Student: The target is a response regulator receiver protein from Cytophagales: MKTQLQSVLYPIIFIADDQLDDQYLYRQAFGEACPTAVLYFFTQKAQLLDALRGGVYPEPSLLIMDWHMALRKGYAALTILAQTPVWQTIPVVIMATKQRPVDETKCQQLGYELVLSKETQYDRLVKQLSGLMHALV

The starting nanobody is: EVKLVESGGGLVQPGGSLRLSCAASGSDSILATMGWYRQTPGKQRDLVADIRLNGRTNYGDSVKGRFTISRDNTKNTVYLQMNSLKPEDTAVYYCYGIDFYGDDYWGQGTQVTVSS

Computed backbone of the complex, before any changes:
Amino acid sequence: MKTQLQSVLYPIIFIADDQLDDQYLYRQAFGEACPTAVLYFFTQKAQLLDALRGGVYPEPSLLIMDWHMALRKGYAALTILAQTPVWQTIPVVIMATKQRPVDETKCQQLGYELVLSKETQYDRLVKQLSGLMHALV
Amino acid sequence: EVKLVESGGGLVQPGGSLRLSCAASGSDSILATMGWYRQTPGKQRDLVADIRLNGRTNYGDSVKGRFTISRDNTKNTVYLQMNSLKPEDTAVYYCYGIDFYGDDYWGQGTQVTVSS
Repeated sequence: MKTQLQSVLYPIIFIADDQLDDQYLYRQAFGEACPTAVLYFFTQKAQLLDALRGGVYPEPSLLIMDWHMALRKGYAALTILAQTPVWQTIPVVIMATKQRPVDETKCQQLGYELVLSKETQYDRLVKQLSGLMHALV
Repeated sequence: EVKLVESGGGLVQPGGSLRLSCAASGSDSILATMGWYRQTPGKQRDLVADIRLNGRTNYGDSVKGRFTISRDNTKNTVYLQMNSLKPEDTAVYYCYGIDFYGDDYWGQGTQVTVSS
């Protein structure tokens, strides 16, 4: 009964990234940037899509998608998100590295506008996440 | 590093309109907030308008209802539509942006002159 009010007070962040070191870094950085954020990590497309369908997880305020994970799964999650109207209102940030740069044509075709460099320095990640929460949540 | 490039300033009669544009370029040029400040000689810079990536806007009191800010995130460009211009709107207009790291960027400024 109070779940809706708790979600308004504690922004829900979905993070699709299958690297354990990245998940640890996100937990630490969000702990500084937005301590009230509630984080859910997903390592596979099926887990993410099941969570978005609802019932068990609250609706996210933001989805951070690792480009390398998206590449490994053939863009299926990004395509489904782009084509499902109820999920199109969720802000999506794609994090990419120079080693695995985005396919700009694919992102443009799917309507993903927000692609950022994945930060390797903790202090820069903290600032980046704080700025994302301010600009999007 | 982000570079802001302004255009659209000039001379206009009272009651006229102008549209300012500012494009952000460079690596990682998507900005959390973009907007405009203006400065008259002898005065401090005043906020004209800003707009967040999610579309939320903020306006200075003296321009509400007359000016409209918008942004095109696919072009990393912010626009300021200025209608019903008055002589007191005469100023140098600076494009302004803040990245996701809290660092700010300024354009070189463009002159807007409202005079008969």

How does it sit?

Tutor: The structures and outcomes here are all predictions, with no experimental affinity data behind them. Numbering runs sequentially along each chain, not by an antibody scheme. In the binder's CDR3, F100 rests on a largely hydrophobic target patch that includes L114, L116 and L132, while Y101 hydrogen-bonds to target E119 and Q128. CDR2 residues R52, L53 and N54 lie along target H134 to L136, and D28 in CDR1 hydrogen-bonds to target S117.

Student: What does N54→V do in CDR2?

Tutor: It is predicted to destabilize the complex greatly. N54 lies against target A135 and L136 and hydrogen-bonds to the A135 backbone. With valine, no reliable binding arrangement emerges. Its branched, nonpolar side chain may suit neither the loop's shape nor that exposed backbone.

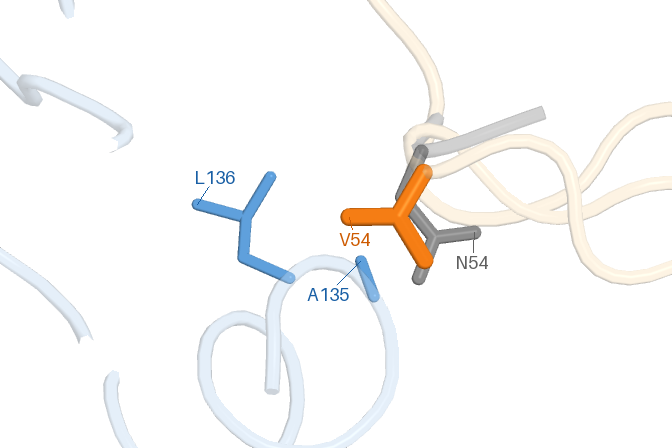
N54→V beside target A135 and L136, with the old side chain gray, the new one orange and target residues blue. Dashes in these pictures mark polar contacts in a single prediction; only those that persist from model to model count as bonds in the text.

Student: And T33→E in CDR1?

Tutor: That is a predicted gain, and it becomes the baseline. Threonine only grazes target H134, whereas glutamate hydrogen-bonds to it, probably thanks to its longer reach. Other contacts shift too: binder R52 and F100 gain contact with target A135, while D28 loses its bond to target S117.

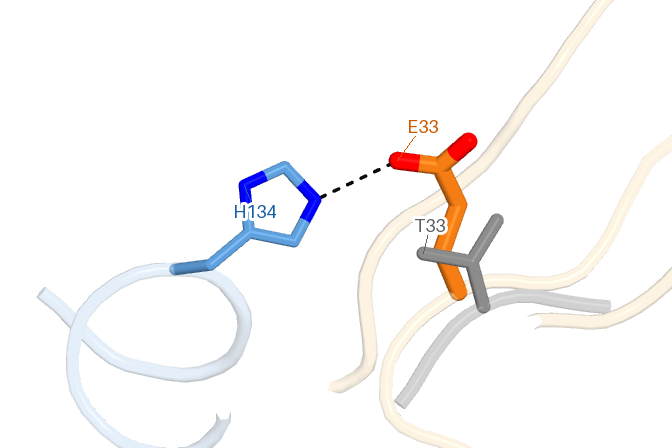
T33→E with target H134.

Student: What about A32→L next door?

Tutor: This variant comes out far behind in the prediction. Alanine lightly touches target G131 and A135, and with leucine the binder has no dependable placement. There is probably too little room for a larger side chain.

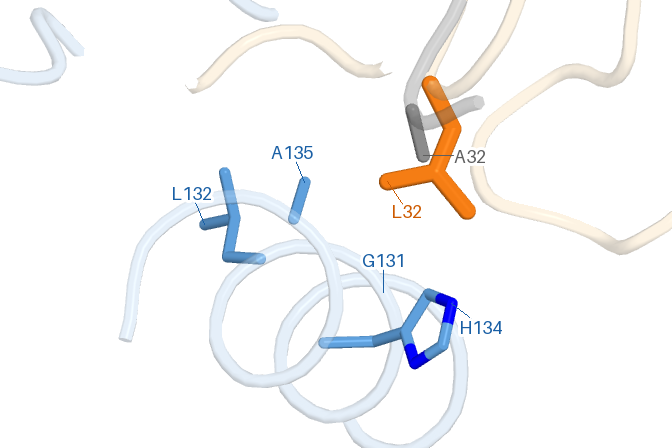
A32→L with target G131, L132, H134 and A135.

Student: How does I98→L in CDR3 fare?

Tutor: It is predicted to be neutral, so I98 stays. Isoleucine has no lasting target contact and leucine merely brushes target H134, apparently too lightly to matter.

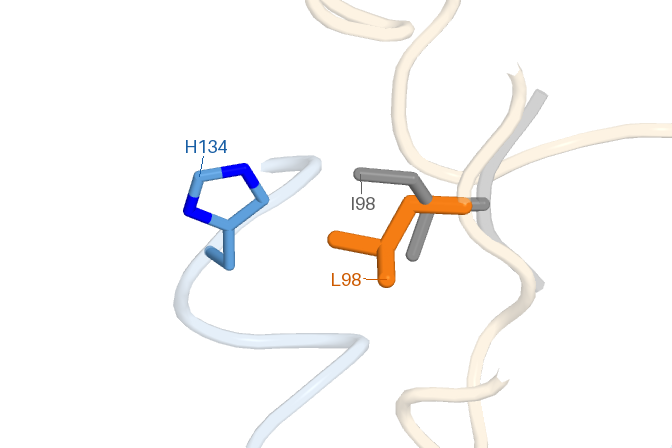
I98→L near target H134.

Student: And F100→S?

Tutor: A large predicted loss. In the baseline, the ring lies against target L114, L116, G131, L132 and A135. Small, polar serine presumably cannot cover that hydrophobic surface, and the variant finds no convincing fit.

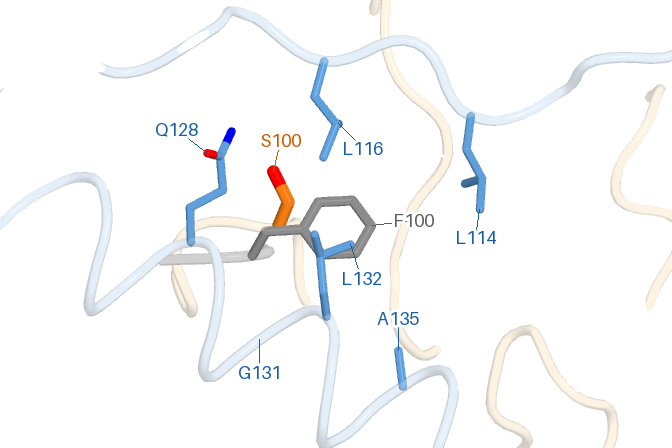
F100→S with target L114, L116, Q128, G131, L132 and A135.

Student: What happens with R52→S in CDR2?

Tutor: The modelled interaction gets much weaker. Arginine rests against target H134 and A135 and hydrogen-bonds to the H134 backbone, while serine only skims A135. Binder R56 picks up a bond to that backbone, among other shifts, but this seems a poor replacement for the long side chain at 52. Binder F100 also loses contact with target L114 and A135.

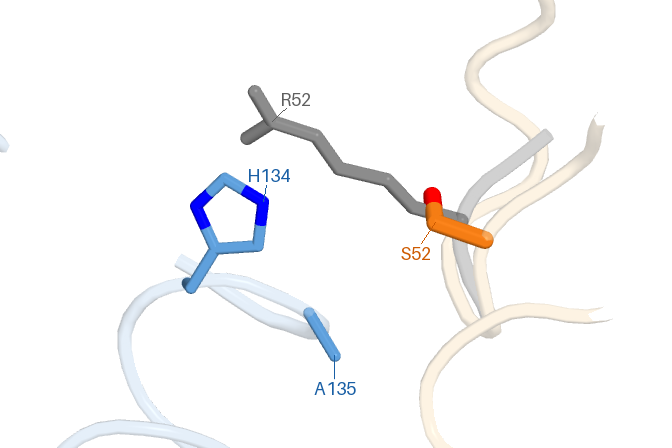
R52→S with target H134 and A135.

Student: What of D103→E in CDR3?

Tutor: It comes out level in the prediction and is not kept. Neither acidic side chain steadily contacts the target, so the extra length probably has nothing to act on.

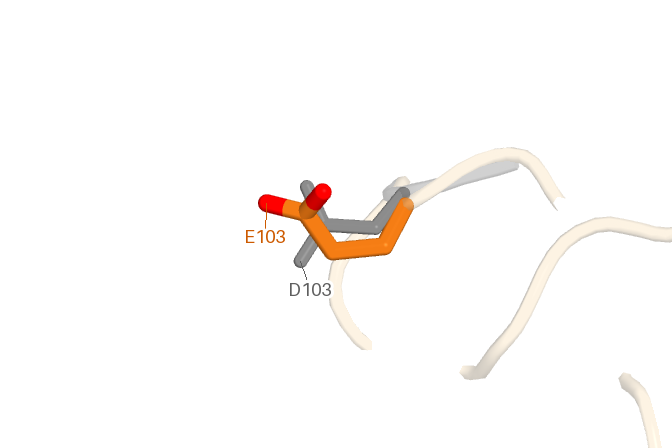
D103→E, with no target residue close enough to draw.

Student: And Y101→D?

Tutor: It is predicted to be strongly deleterious. Tyrosine hydrogen-bonds to target E119 and Q128 and lies along target R124 and K127. Aspartate leaves the binder without a trustworthy placement. It likely lacks the reach and surface for those contacts, and E119 may repel its charge.

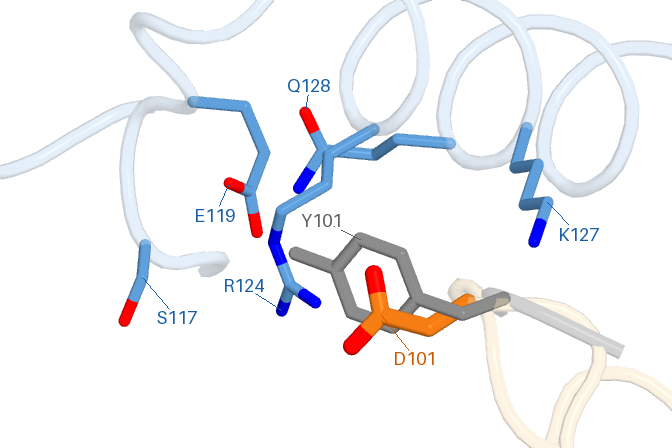
Y101→D with target S117, E119, R124, K127 and Q128.

Student: Back in CDR2, how does N54→T do?

Tutor: It falls far behind in the prediction. Baseline N54 hydrogen-bonds to the backbone of target A135 and L136, but threonine, like valine, gives no clear docking. Polarity alone therefore seems insufficient. Both replacements branch close to the backbone, which may distort this loop.

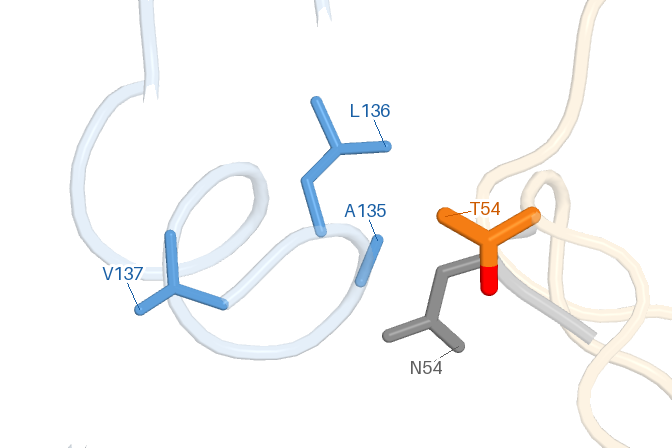
N54→T with target A135, L136 and V137.

Student: And its neighbor, L53→A?

Tutor: The prediction is essentially unchanged, so leucine stays. It contacts target L114, A135 and L136, while alanine just grazes the latter two. Binder R56 loses a bond to the target V137 backbone, but framework N73 gains one to target E113, which may offset the losses.

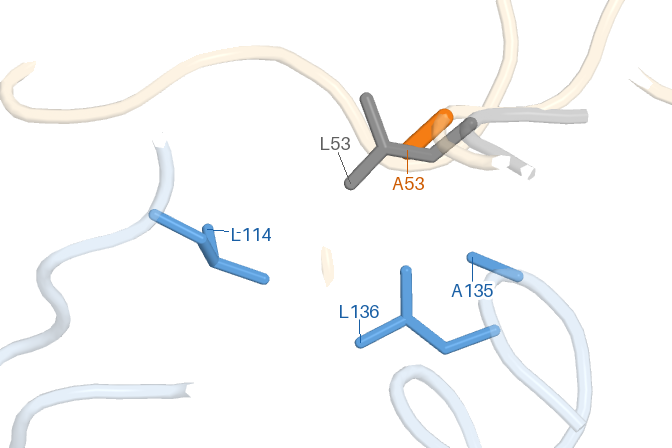
L53→A with target L114, A135 and L136.

Student: What about L53→F?

Tutor: This substitution is predicted to stabilize the complex, and it joins E33 in the baseline. Phenylalanine keeps contact with target L114 and L136 and trades A135 for E113. Its broad ring may cover this surface more fully.

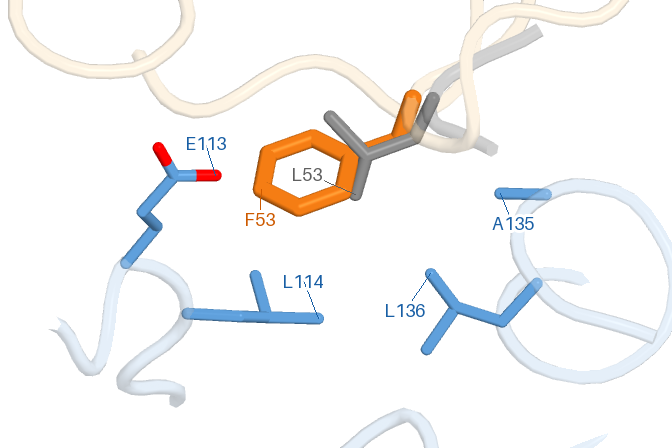
L53→F with target E113, L114, A135 and L136.

Student: How does D28→G in CDR1 turn out?

Tutor: It is predicted to be neutral and is not carried forward. By now aspartate only brushes target S117, so glycine, with no lasting contact, probably gives up little.

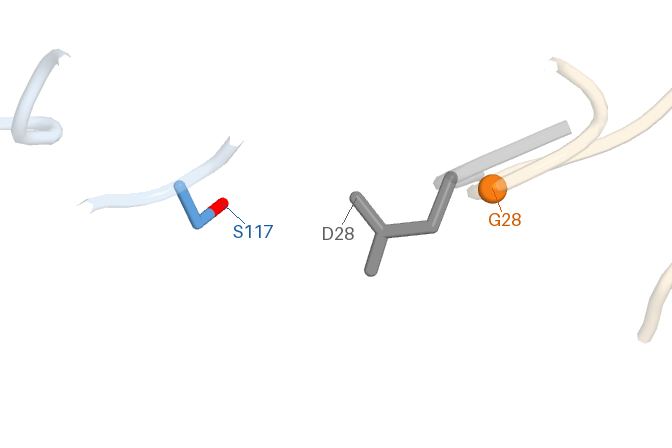
D28→G near target S117.

Student: And I30→T in the same loop?

Tutor: Neither a predicted gain nor a loss, so I30 remains. Isoleucine skims target E113, L114 and V115, and threonine skims only L114. These glancing contacts appear to contribute little.

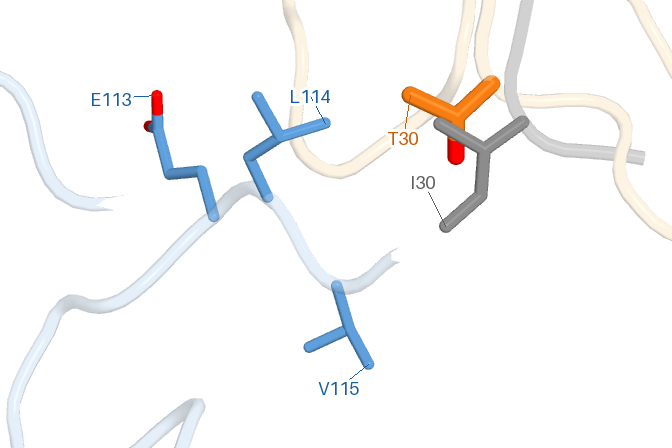
I30→T with target E113, L114 and V115.

Student: What does F53→M do?

Tutor: The modelled interaction gets weaker. Methionine still meets target L114 and L136 but loses E113. A flexible chain may fill this space less well than a flat ring.

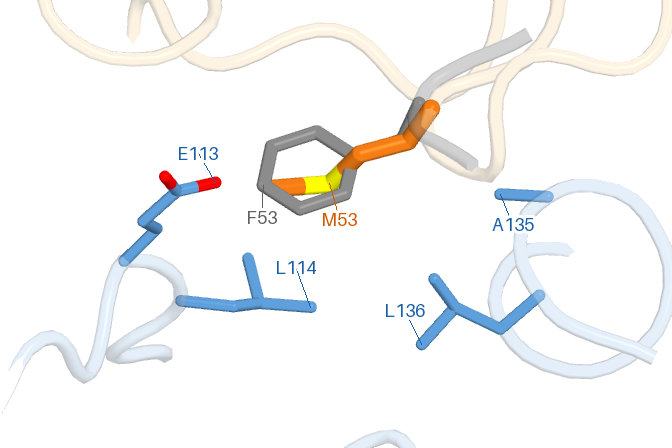
F53→M with target E113, L114, A135 and L136.

Student: And F53→I?

Tutor: That is a large predicted loss. Isoleucine contacts target L114, A135 and L136 but misses E113, and binder F100 loses contact with target A135. Its branching may fit awkwardly. The contacts do not fully explain the size of the drop, since leucine touches the same residues and even alanine comes out level with leucine.

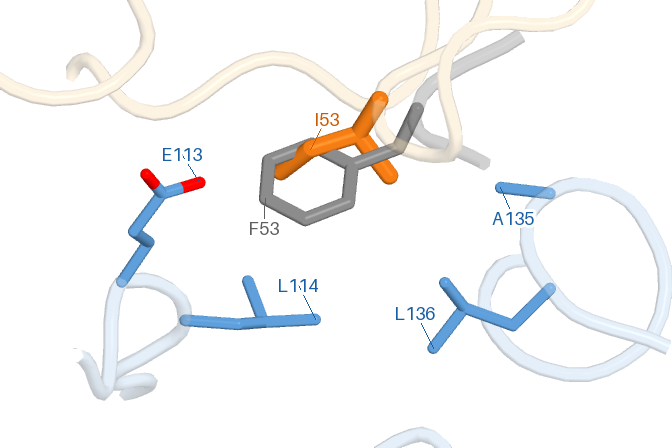
F53→I with target E113, L114, A135 and L136.

Student: Which design is best overall?

Tutor: The one carrying T33→E and L53→F: EVKLVESGGGLVQPGGSLRLSCAASGSDSILAEMGWYRQTPGKQRDLVADIRFNGRTNYGDSVKGRFTISRDNTKNTVYLQMNSLKPEDTAVYYCYGIDFYGDDYWGQGTQVTVSS

It comes out far ahead of the start in the prediction, with moderate confidence in the modelled interface.

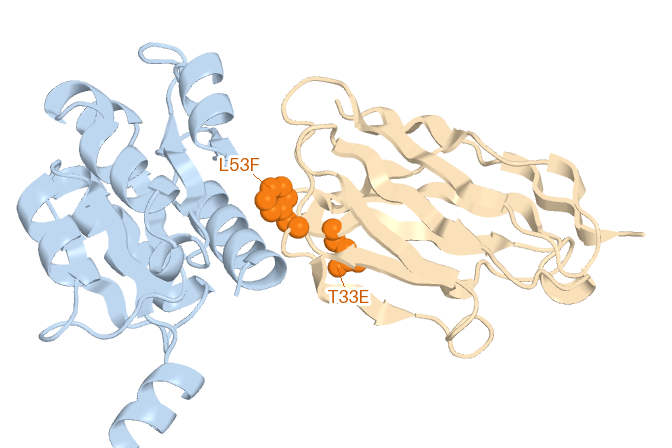
The final complex, with the target pale blue, the binder pale orange and the side chains changed by T33→E and L53→F as orange spheres.

Student: So what does this target want from a binder?

Tutor: The predictions favor two aromatics in CDR3: F100 on the hydrophobic patch around target L114, L116 and L132, and Y101 hydrogen-bonding to target E119 and Q128. They favor a long R52 and a polar N54 to bond with the target backbone at H134 and A135, and E33 to reach target H134. At binder position 53, phenylalanine does best of the residues tried, spanning target E113, L114 and L136.

They argue against bulk at binder position 32, valine or threonine at 54, short polar replacements at 52, 100 or 101, and trading the ring at 53 for methionine or isoleucine. The substitutions tried at the binder's peripheral positions 28, 30, 98 and 103 make little predicted difference.